A minibinder for a Streptomyces ATP-binding protein

The starting design was a 65-residue minibinder, modelled with one strand lying along a strand of its target, an ATP-binding protein from Streptomyces, and two helices covering the surface next to it. Every structure and outcome here reflects a computed view of the interface, with nothing measured at the bench.

The target: MPDGDRRFVPQDAAEARARVAEALEVAATGAGGPPSPTAVGDALLVTSELVTNALRHGGGLTGFGVALGPGAVTITVADASGELPRLADGRGTGRVSGPAEGGFGWPLVRLLAQEIRLSLLPEGGKTIEVRLPLH

The starting binder: SRLTVRIRREPFIAHERATGKSPEEVVRIFVAVGEAARRGDLAAVQKLMPGLTEEQIEEVLRAQQ

Backbone model:
Amino acid sequence: MPDGDRRFVPQDAAEARARVAEALEVAATGAGGPPSPTAVGDALLVTSELVTNALRHGGGLTGFGVALGPGAVTITVADASGELPRLADGRGTGRVSGPAEGGFGWPLVRLLAQEIRLSLLPEGGKTIEVRLPLH
Amino acid sequence: SRLTVRIRREPFIAHERATGKSPEEVVRIFVAVGEAARRGDLAAVQKLMPGLTEEQIEEVLRAQQ
Repeated sequence: MPDGDRRFVPQDAAEARARVAEALEVAATGAGGPPSPTAVGDALLVTSELVTNALRHGGGLTGFGVALGPGAVTITVADASGELPRLADGRGTGRVSGPAEGGFGWPLVRLLAQEIRLSLLPEGGKTIEVRLPLH
Repeated sequence: SRLTVRIRREPFIAHERATGKSPEEVVRIFVAVGEAARRGDLAAVQKLMPGLTEEQIEEVLRAQQ
């Protein structure tokens, strides 16, 4: 699939993670061999962070995509907000307890991603693409 | 029209180290640089990232391709 079909939007982070896991299973049969277990986990964590941002701060998830490339996977999330993503980077999201809410943020996404592409639309709305290594 | 900003890992980390700013603040700076680069305003880029050499600024602008 290309860089995200706005009509096939997952309903929540769990569905988005399922799509990413499925794509990574396909990558496992490719010439580069299976993604490392660390790469799989990182992709799922980044997916959860991006989708949660779209749902909480982006006015809803309007697009989602998973694309495989040489040694990499790209996760694409689109939302309705022209504001830059507000991923957790401390205590900004009401970090009440547990790792479920406070375990992710810009520090994590930045650490894991090879490249982040932000596309901002004049009418509002944005697309965030994150390219992650499979190995 | 649409503004697309590309942020690569190494320049991102390097700028955080040089400035001590949070990842969110660095993202905002890279977006502002992308906008300035799109209009060809090298002076604005230098003002936004004043600690960079001309070579480093050129690399940041190239990353916006």

Binder residues Leu3, Val5, Ile7 and Arg9 made backbone hydrogen bonds with target Leu120, Leu118, Ile116 and Gln114, respectively. From the binder's first helix, Phe12 and Glu16 met target Arg110, while its second helix rested on target Trp106, Pro107 and Leu84. Each trial made substitutions in the best design so far, which I'll call the parent, and was judged against it.

In trial 1, the Arg2Leu+Ile7Tyr form of the binder was predicted to grip the target far less tightly. Arg2, in a loop, had lain against target Ser119 and Leu121, and Ile7 had paired with target Ile116. The variant could not be placed reliably. A bulky tyrosine may have disturbed the strand pairing, but either substitution could have been responsible.

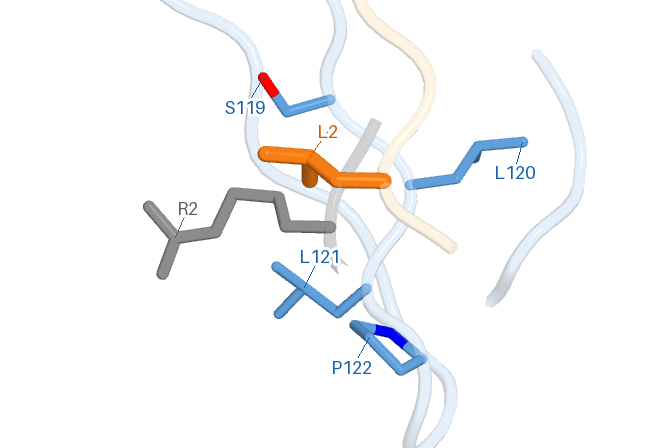
Arg2Leu, with the old side chain in gray, the new one in orange, and target Ser119, Leu120, Leu121 and Pro122 in blue. Dashes in these pictures mark polar contacts in a single prediction; some don't hold up in repeat predictions, and the text doesn't count them.

In trial 2, the predicted effect of Phe12Glu+Pro23Ile on binding was a large reduction. Phe12 had rested on target Arg110, and Pro23, in the second helix, on target Trp106 and Pro107. With both rings replaced, no dependable arrangement emerged, perhaps because two contacts with the target's helix were disturbed at once.

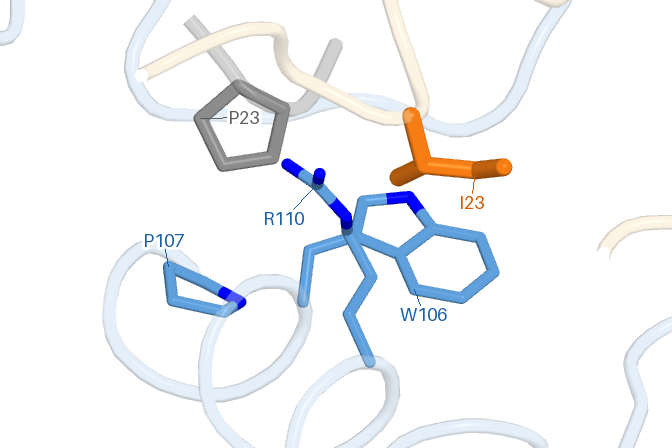
Pro23Ile beside target Trp106, Pro107 and Arg110.

Let's talk about trial 3, Arg9Gln. It badly hurt predicted binding. In the first helix, Arg9 had hydrogen-bonded to the backbone of target Leu111 and both paired with and leaned on Gln114. The variant's position was uncertain. Glutamine can donate hydrogen bonds too, so its reach or shape may have been the difficulty.

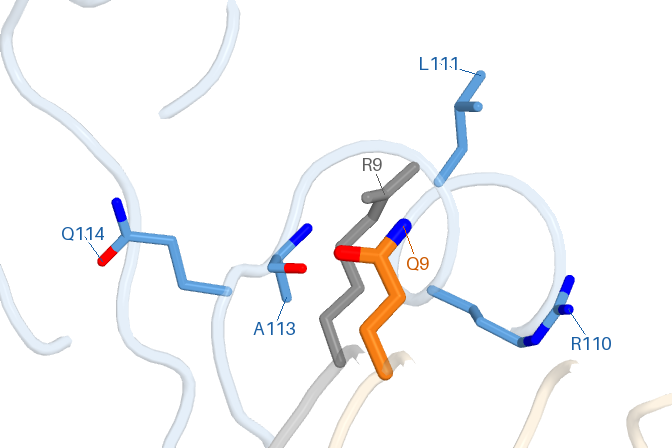
Arg9Gln with target Arg110, Leu111, Ala113 and Gln114.

Due to Ser1Met+Val31Ile in trial 4, the modelled interaction was undermined. The binder's first residue only grazed target Leu120 and Pro122, before and after. In the second helix, Ile31 kept valine's contact with target Leu84 and added Leu118. That extra hydrophobic contact does not explain the decline, and the two substitutions cannot be separated.

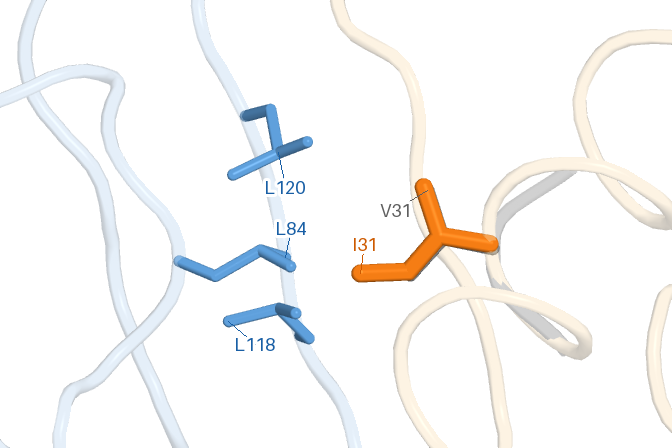
Val31Ile among target Leu84, Leu118 and Leu120.

The Phe12Asp form, in trial 5, was expected to hold the target much more loosely. You might imagine an acid would suit target Arg110, yet no trustworthy complex emerged. The aromatic ring probably gave the arginine a broad surface to lie against, which a short carboxylate could not supply.

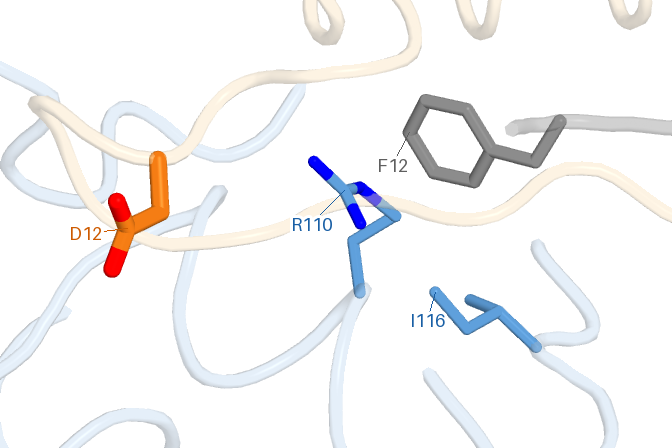
Phe12Asp, laid onto the parent's pose, with target Arg110 and Ile116.

For Arg6Asp+Phe12Ala, trial 6, the computed effect was a steep drop in binding. On the strand, Arg6 had touched target Arg117 despite their like charges, so aspartate could in principle have relieved a repulsion. But alanine removed the ring that met target Arg110, and with the binder's placement now unclear, any benefit of the aspartate was impossible to see.

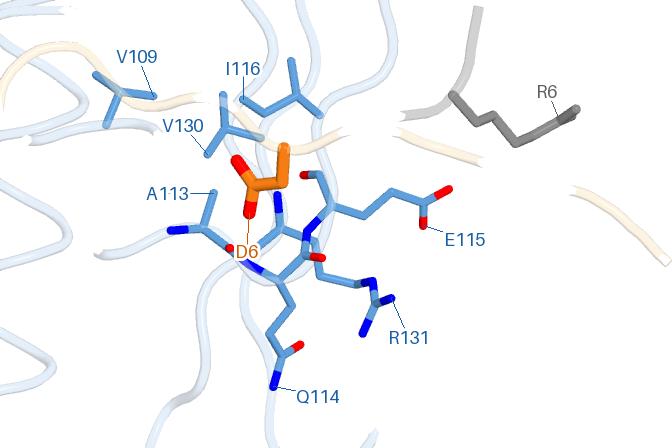
Arg6Asp, laid onto the parent's pose, with target residues including Gln114, Glu115 and Ile116.

Consider trial 7, Arg8His+Pro23Phe. It did great harm to predicted binding. Arg8, on the strand, had touched target Glu115, and the compact Pro23 had sat against target Trp106 and Pro107. Phenylalanine may have been too large there, but the variant gave no reliable structure in which to check, and histidine may have contributed.

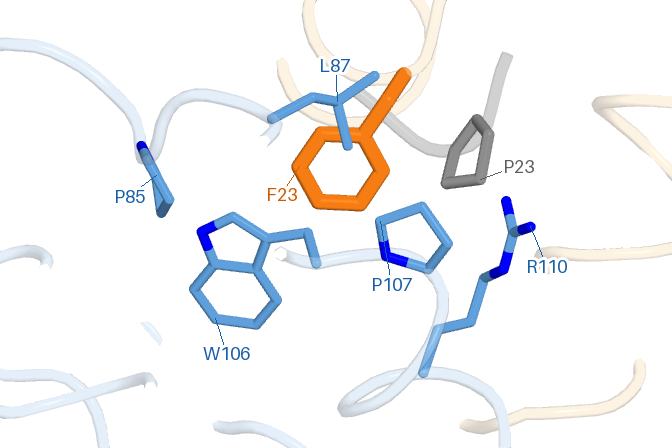
Pro23Phe with target Pro85, Leu87, Trp106, Pro107 and Arg110.

With Arg2Phe+Glu16Lys in trial 8, the predicted interaction was weakened. Phe2 traded contacts with target Ser119 and Leu121 for a backbone hydrogen bond to Leu120 and a contact with Pro122. Glu16 had formed a salt bridge with target Arg110, whereas Lys16 found no lasting partner. Binder Pro23, Glu24 and Val27 also came away from target Trp106. The charge reversal is a plausible cause, though it was not tested alone.

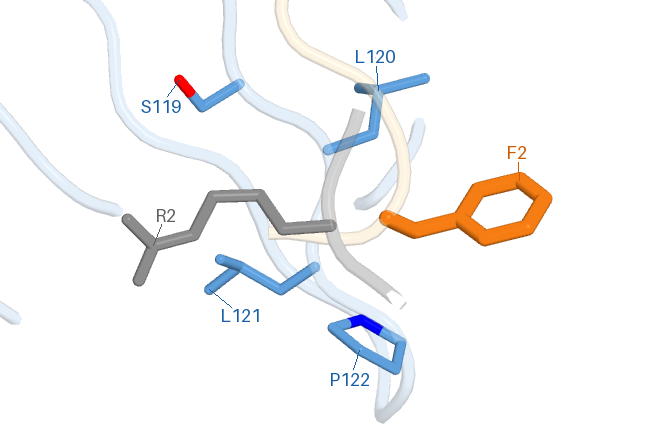
Arg2Phe alongside target Ser119, Leu120, Leu121 and Pro122.

In trial 9, the Val5Gln+Phe12Arg form was computed to grip far less tightly, and it had no well-defined place on the target. Val5 had paired with target Leu118, and glutamine is less inclined to form a strand. Meanwhile, the ring facing target Arg110 became another positive charge. Either could have done the damage.

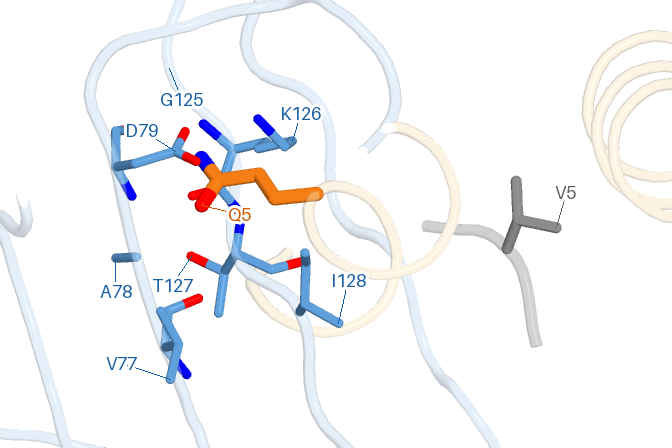
Val5Gln, laid onto the parent's pose, with target residues including Ala78, Lys126, Thr127 and Ile128.

The effect of Phe12Ser on predicted binding, in trial 10, was a large reduction. The ring against target Arg110 was gone, and how the binder sat was again unresolved. Since neutral serine fared as poorly as aspartate, the likely problem was the missing ring itself. The starting design remained the parent.

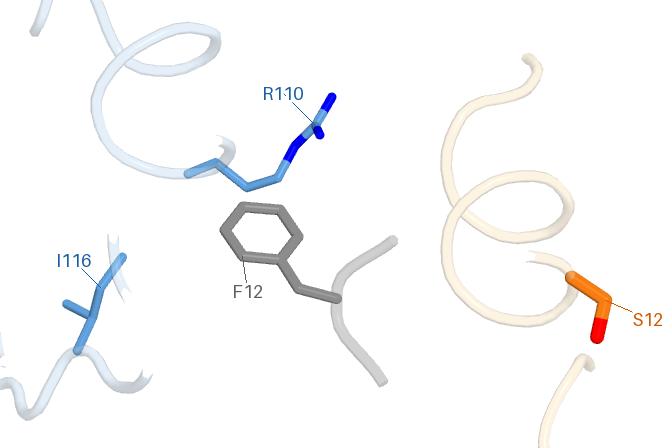
Phe12Ser, laid onto the parent's pose, with target Arg110 and Ile116.

Let's turn to trial 11, Glu35Arg. It helped predicted binding, and this variant became the parent. Glu35, in the second helix, had made no consistent contact. Arg35 just brushed target Leu120, and elsewhere binder Glu24 gained a contact with target Leu87. The longer side chain or reversed charge may have shifted the helix, but such light contacts explain little.

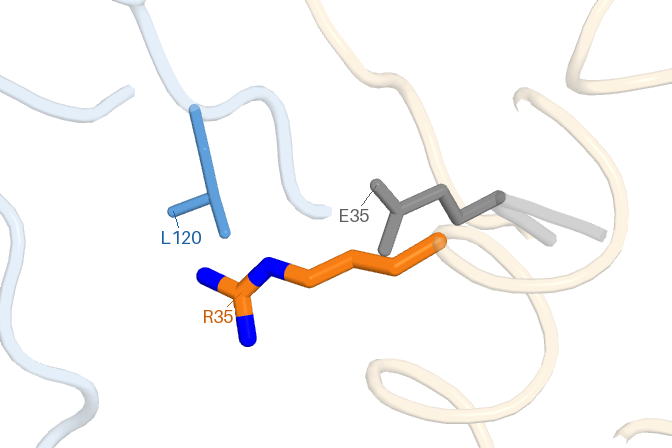
Glu35Arg near target Leu120.

Due to Ile13Glu in trial 12, the modelled interaction was severely undermined. In the first helix, Ile13 had only skimmed target Arg110, and Glu13 formed a salt bridge with it. Binder Ile7 also gained a contact with target Trp106. However, Arg9 stopped leaning on target Gln114, Phe12 left target Ile116, and Pro23 left Trp106. The new bridge may have pulled the binder out of a better fit.

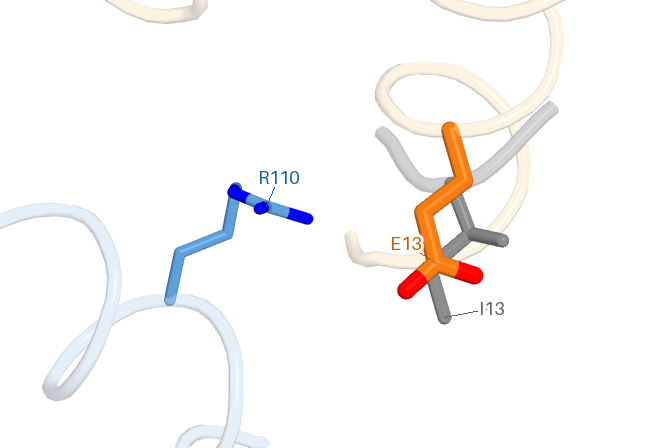
Ile13Glu next to target Arg110.

The Leu3Asp+Val31Glu form, trial 13, was predicted to hold on far more weakly. On the strand, Leu3 had paired with target Leu120, while Val31 had touched target Leu84. No convincing complex was found. Both substitutions put acids near leucines, where burying a charge would probably be costly.

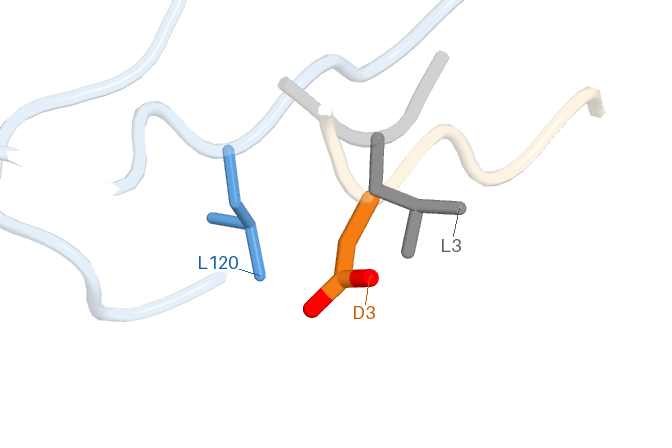
Leu3Asp beside target Leu120.

In trial 14, the expected effect of Val31Leu on binding was a reduction. Leu31 kept target Leu84 and reached Leu118 and Leu120 as well, but binder Glu24 lost its contacts with target Arg86 and Leu87, including a hydrogen bond to the Leu87 backbone. The larger side chain may have levered the second helix away, which would also fit the earlier decline with isoleucine.

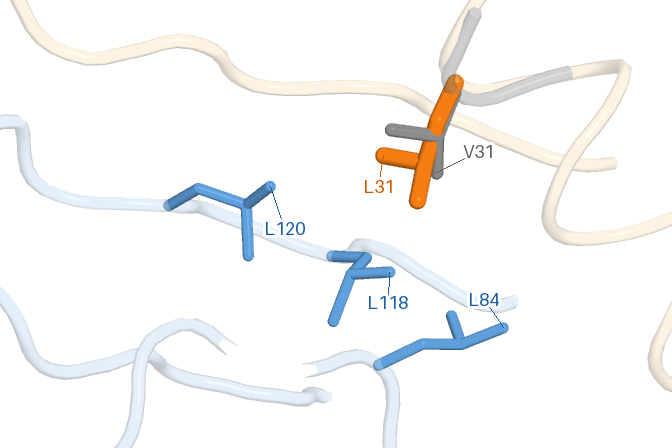
Val31Leu among target Leu84, Leu118 and Leu120.

Now take trial 15, Arg8Pro+Met49Leu. It helped modelled binding, and both substitutions were carried forward. Where Arg8 had lain against target Glu115, Pro8 made only glancing contact with Gln114 and Glu115. Binder position 49, in a loop, had no regular contact either way. Binder Glu24 lost its hold on target Arg86 and Leu87 and came near the like-charged Asp89. These contacts don't account for the gain, though proline may have stiffened the junction between strand and helix.

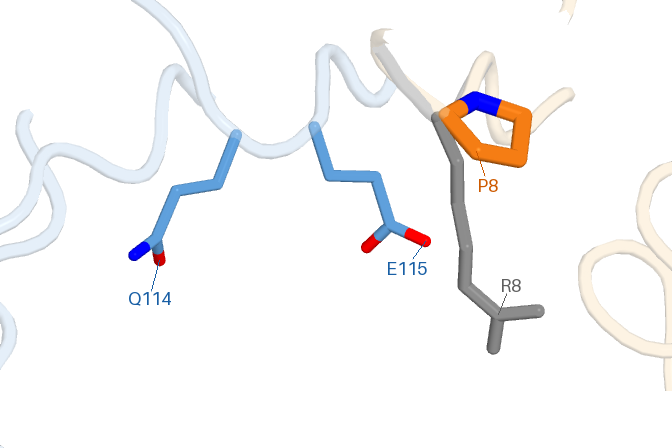
Arg8Pro with target Gln114 and Glu115.

Through Arg9His+Gln46Arg in trial 16, the predicted interaction was reinforced, and the pair joined the parent. Arg9 had hydrogen-bonded to the backbone of target Leu111. His9 bonded instead to the backbones of Arg110 and Ala113, rested against Leu111 and kept the contacts with Gln114. Binder Pro23 reached target Arg110, and Glu24 left target Asp89 to regain Arg86 and the Leu87 hydrogen bond. Position 46, in the binder's third helix, never held a contact, so histidine's fit is the likelier explanation, though an unproven one.

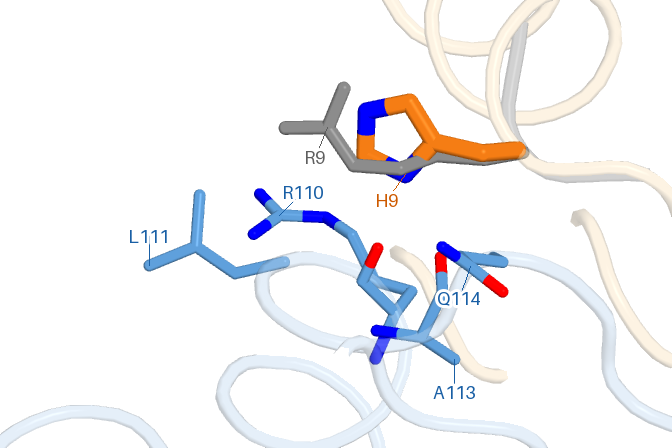
Arg9His with target Arg110, Leu111, Ala113 and Gln114.

In trial 17, the His9Arg+Pro50Ser form was predicted to grip less tightly, and the parent was kept. Arg9 resumed its old hydrogen bond to target Leu111, and the contacts just gained by binder Pro23 and Glu24 disappeared. Loop position 50 did not engage the target before or after. This reversal supports histidine, although losing Pro50 may also have mattered.

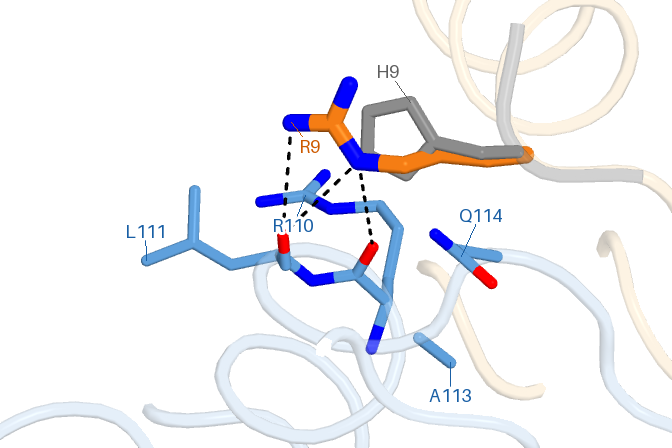
His9Arg with target Arg110, Leu111, Ala113 and Gln114.

The best design overall was therefore that of trial 16. It carried Arg8Pro+Arg9His+Glu35Arg+Gln46Arg+Met49Leu and was predicted to bind far better than the start, with a confidently modelled interface.

Its sequence: SRLTVRIPHEPFIAHERATGKSPEEVVRIFVAVGRAARRGDLAAVRKLLPGLTEEQIEEVLRAQQ

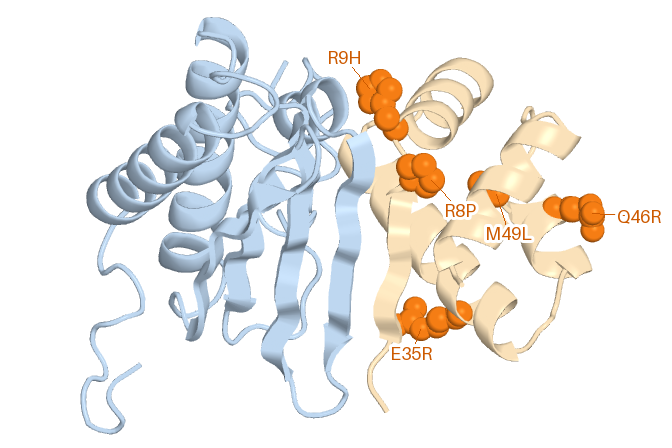
The whole final complex, with the target in pale blue, the binder in pale orange, and side chains that differ from the start as orange spheres.

So what does this target want? The predictions favored a binder strand that paired through Leu3, Val5 and Ile7 with target Leu120, Leu118 and Ile116, with Thr4 hydrogen-bonding to target Ser119. Just beyond it, position 9 needed a side chain able to bond to the target's backbone: histidine appeared best, arginine served, and glutamine did poorly. Target Arg110 was best met by an aromatic ring at binder position 12 and, less certainly, an acid at 16. On the second helix, the favored designs kept compact Pro23 and Val27 against target Trp106, and a small hydrophobic Val31 against target Leu84. Arginine at 35 helped by itself, while Pro8, Arg46 and Leu49 were only tested in pairs.

The predictions argued against replacing Phe12 with small or charged residues, putting an acid at 13, enlarging position 31, or bringing charges up to the target's leucines at positions 3 and 31. They also cautioned against trusting a new salt bridge or hydrophobic contact when it came at the expense of the fit elsewhere.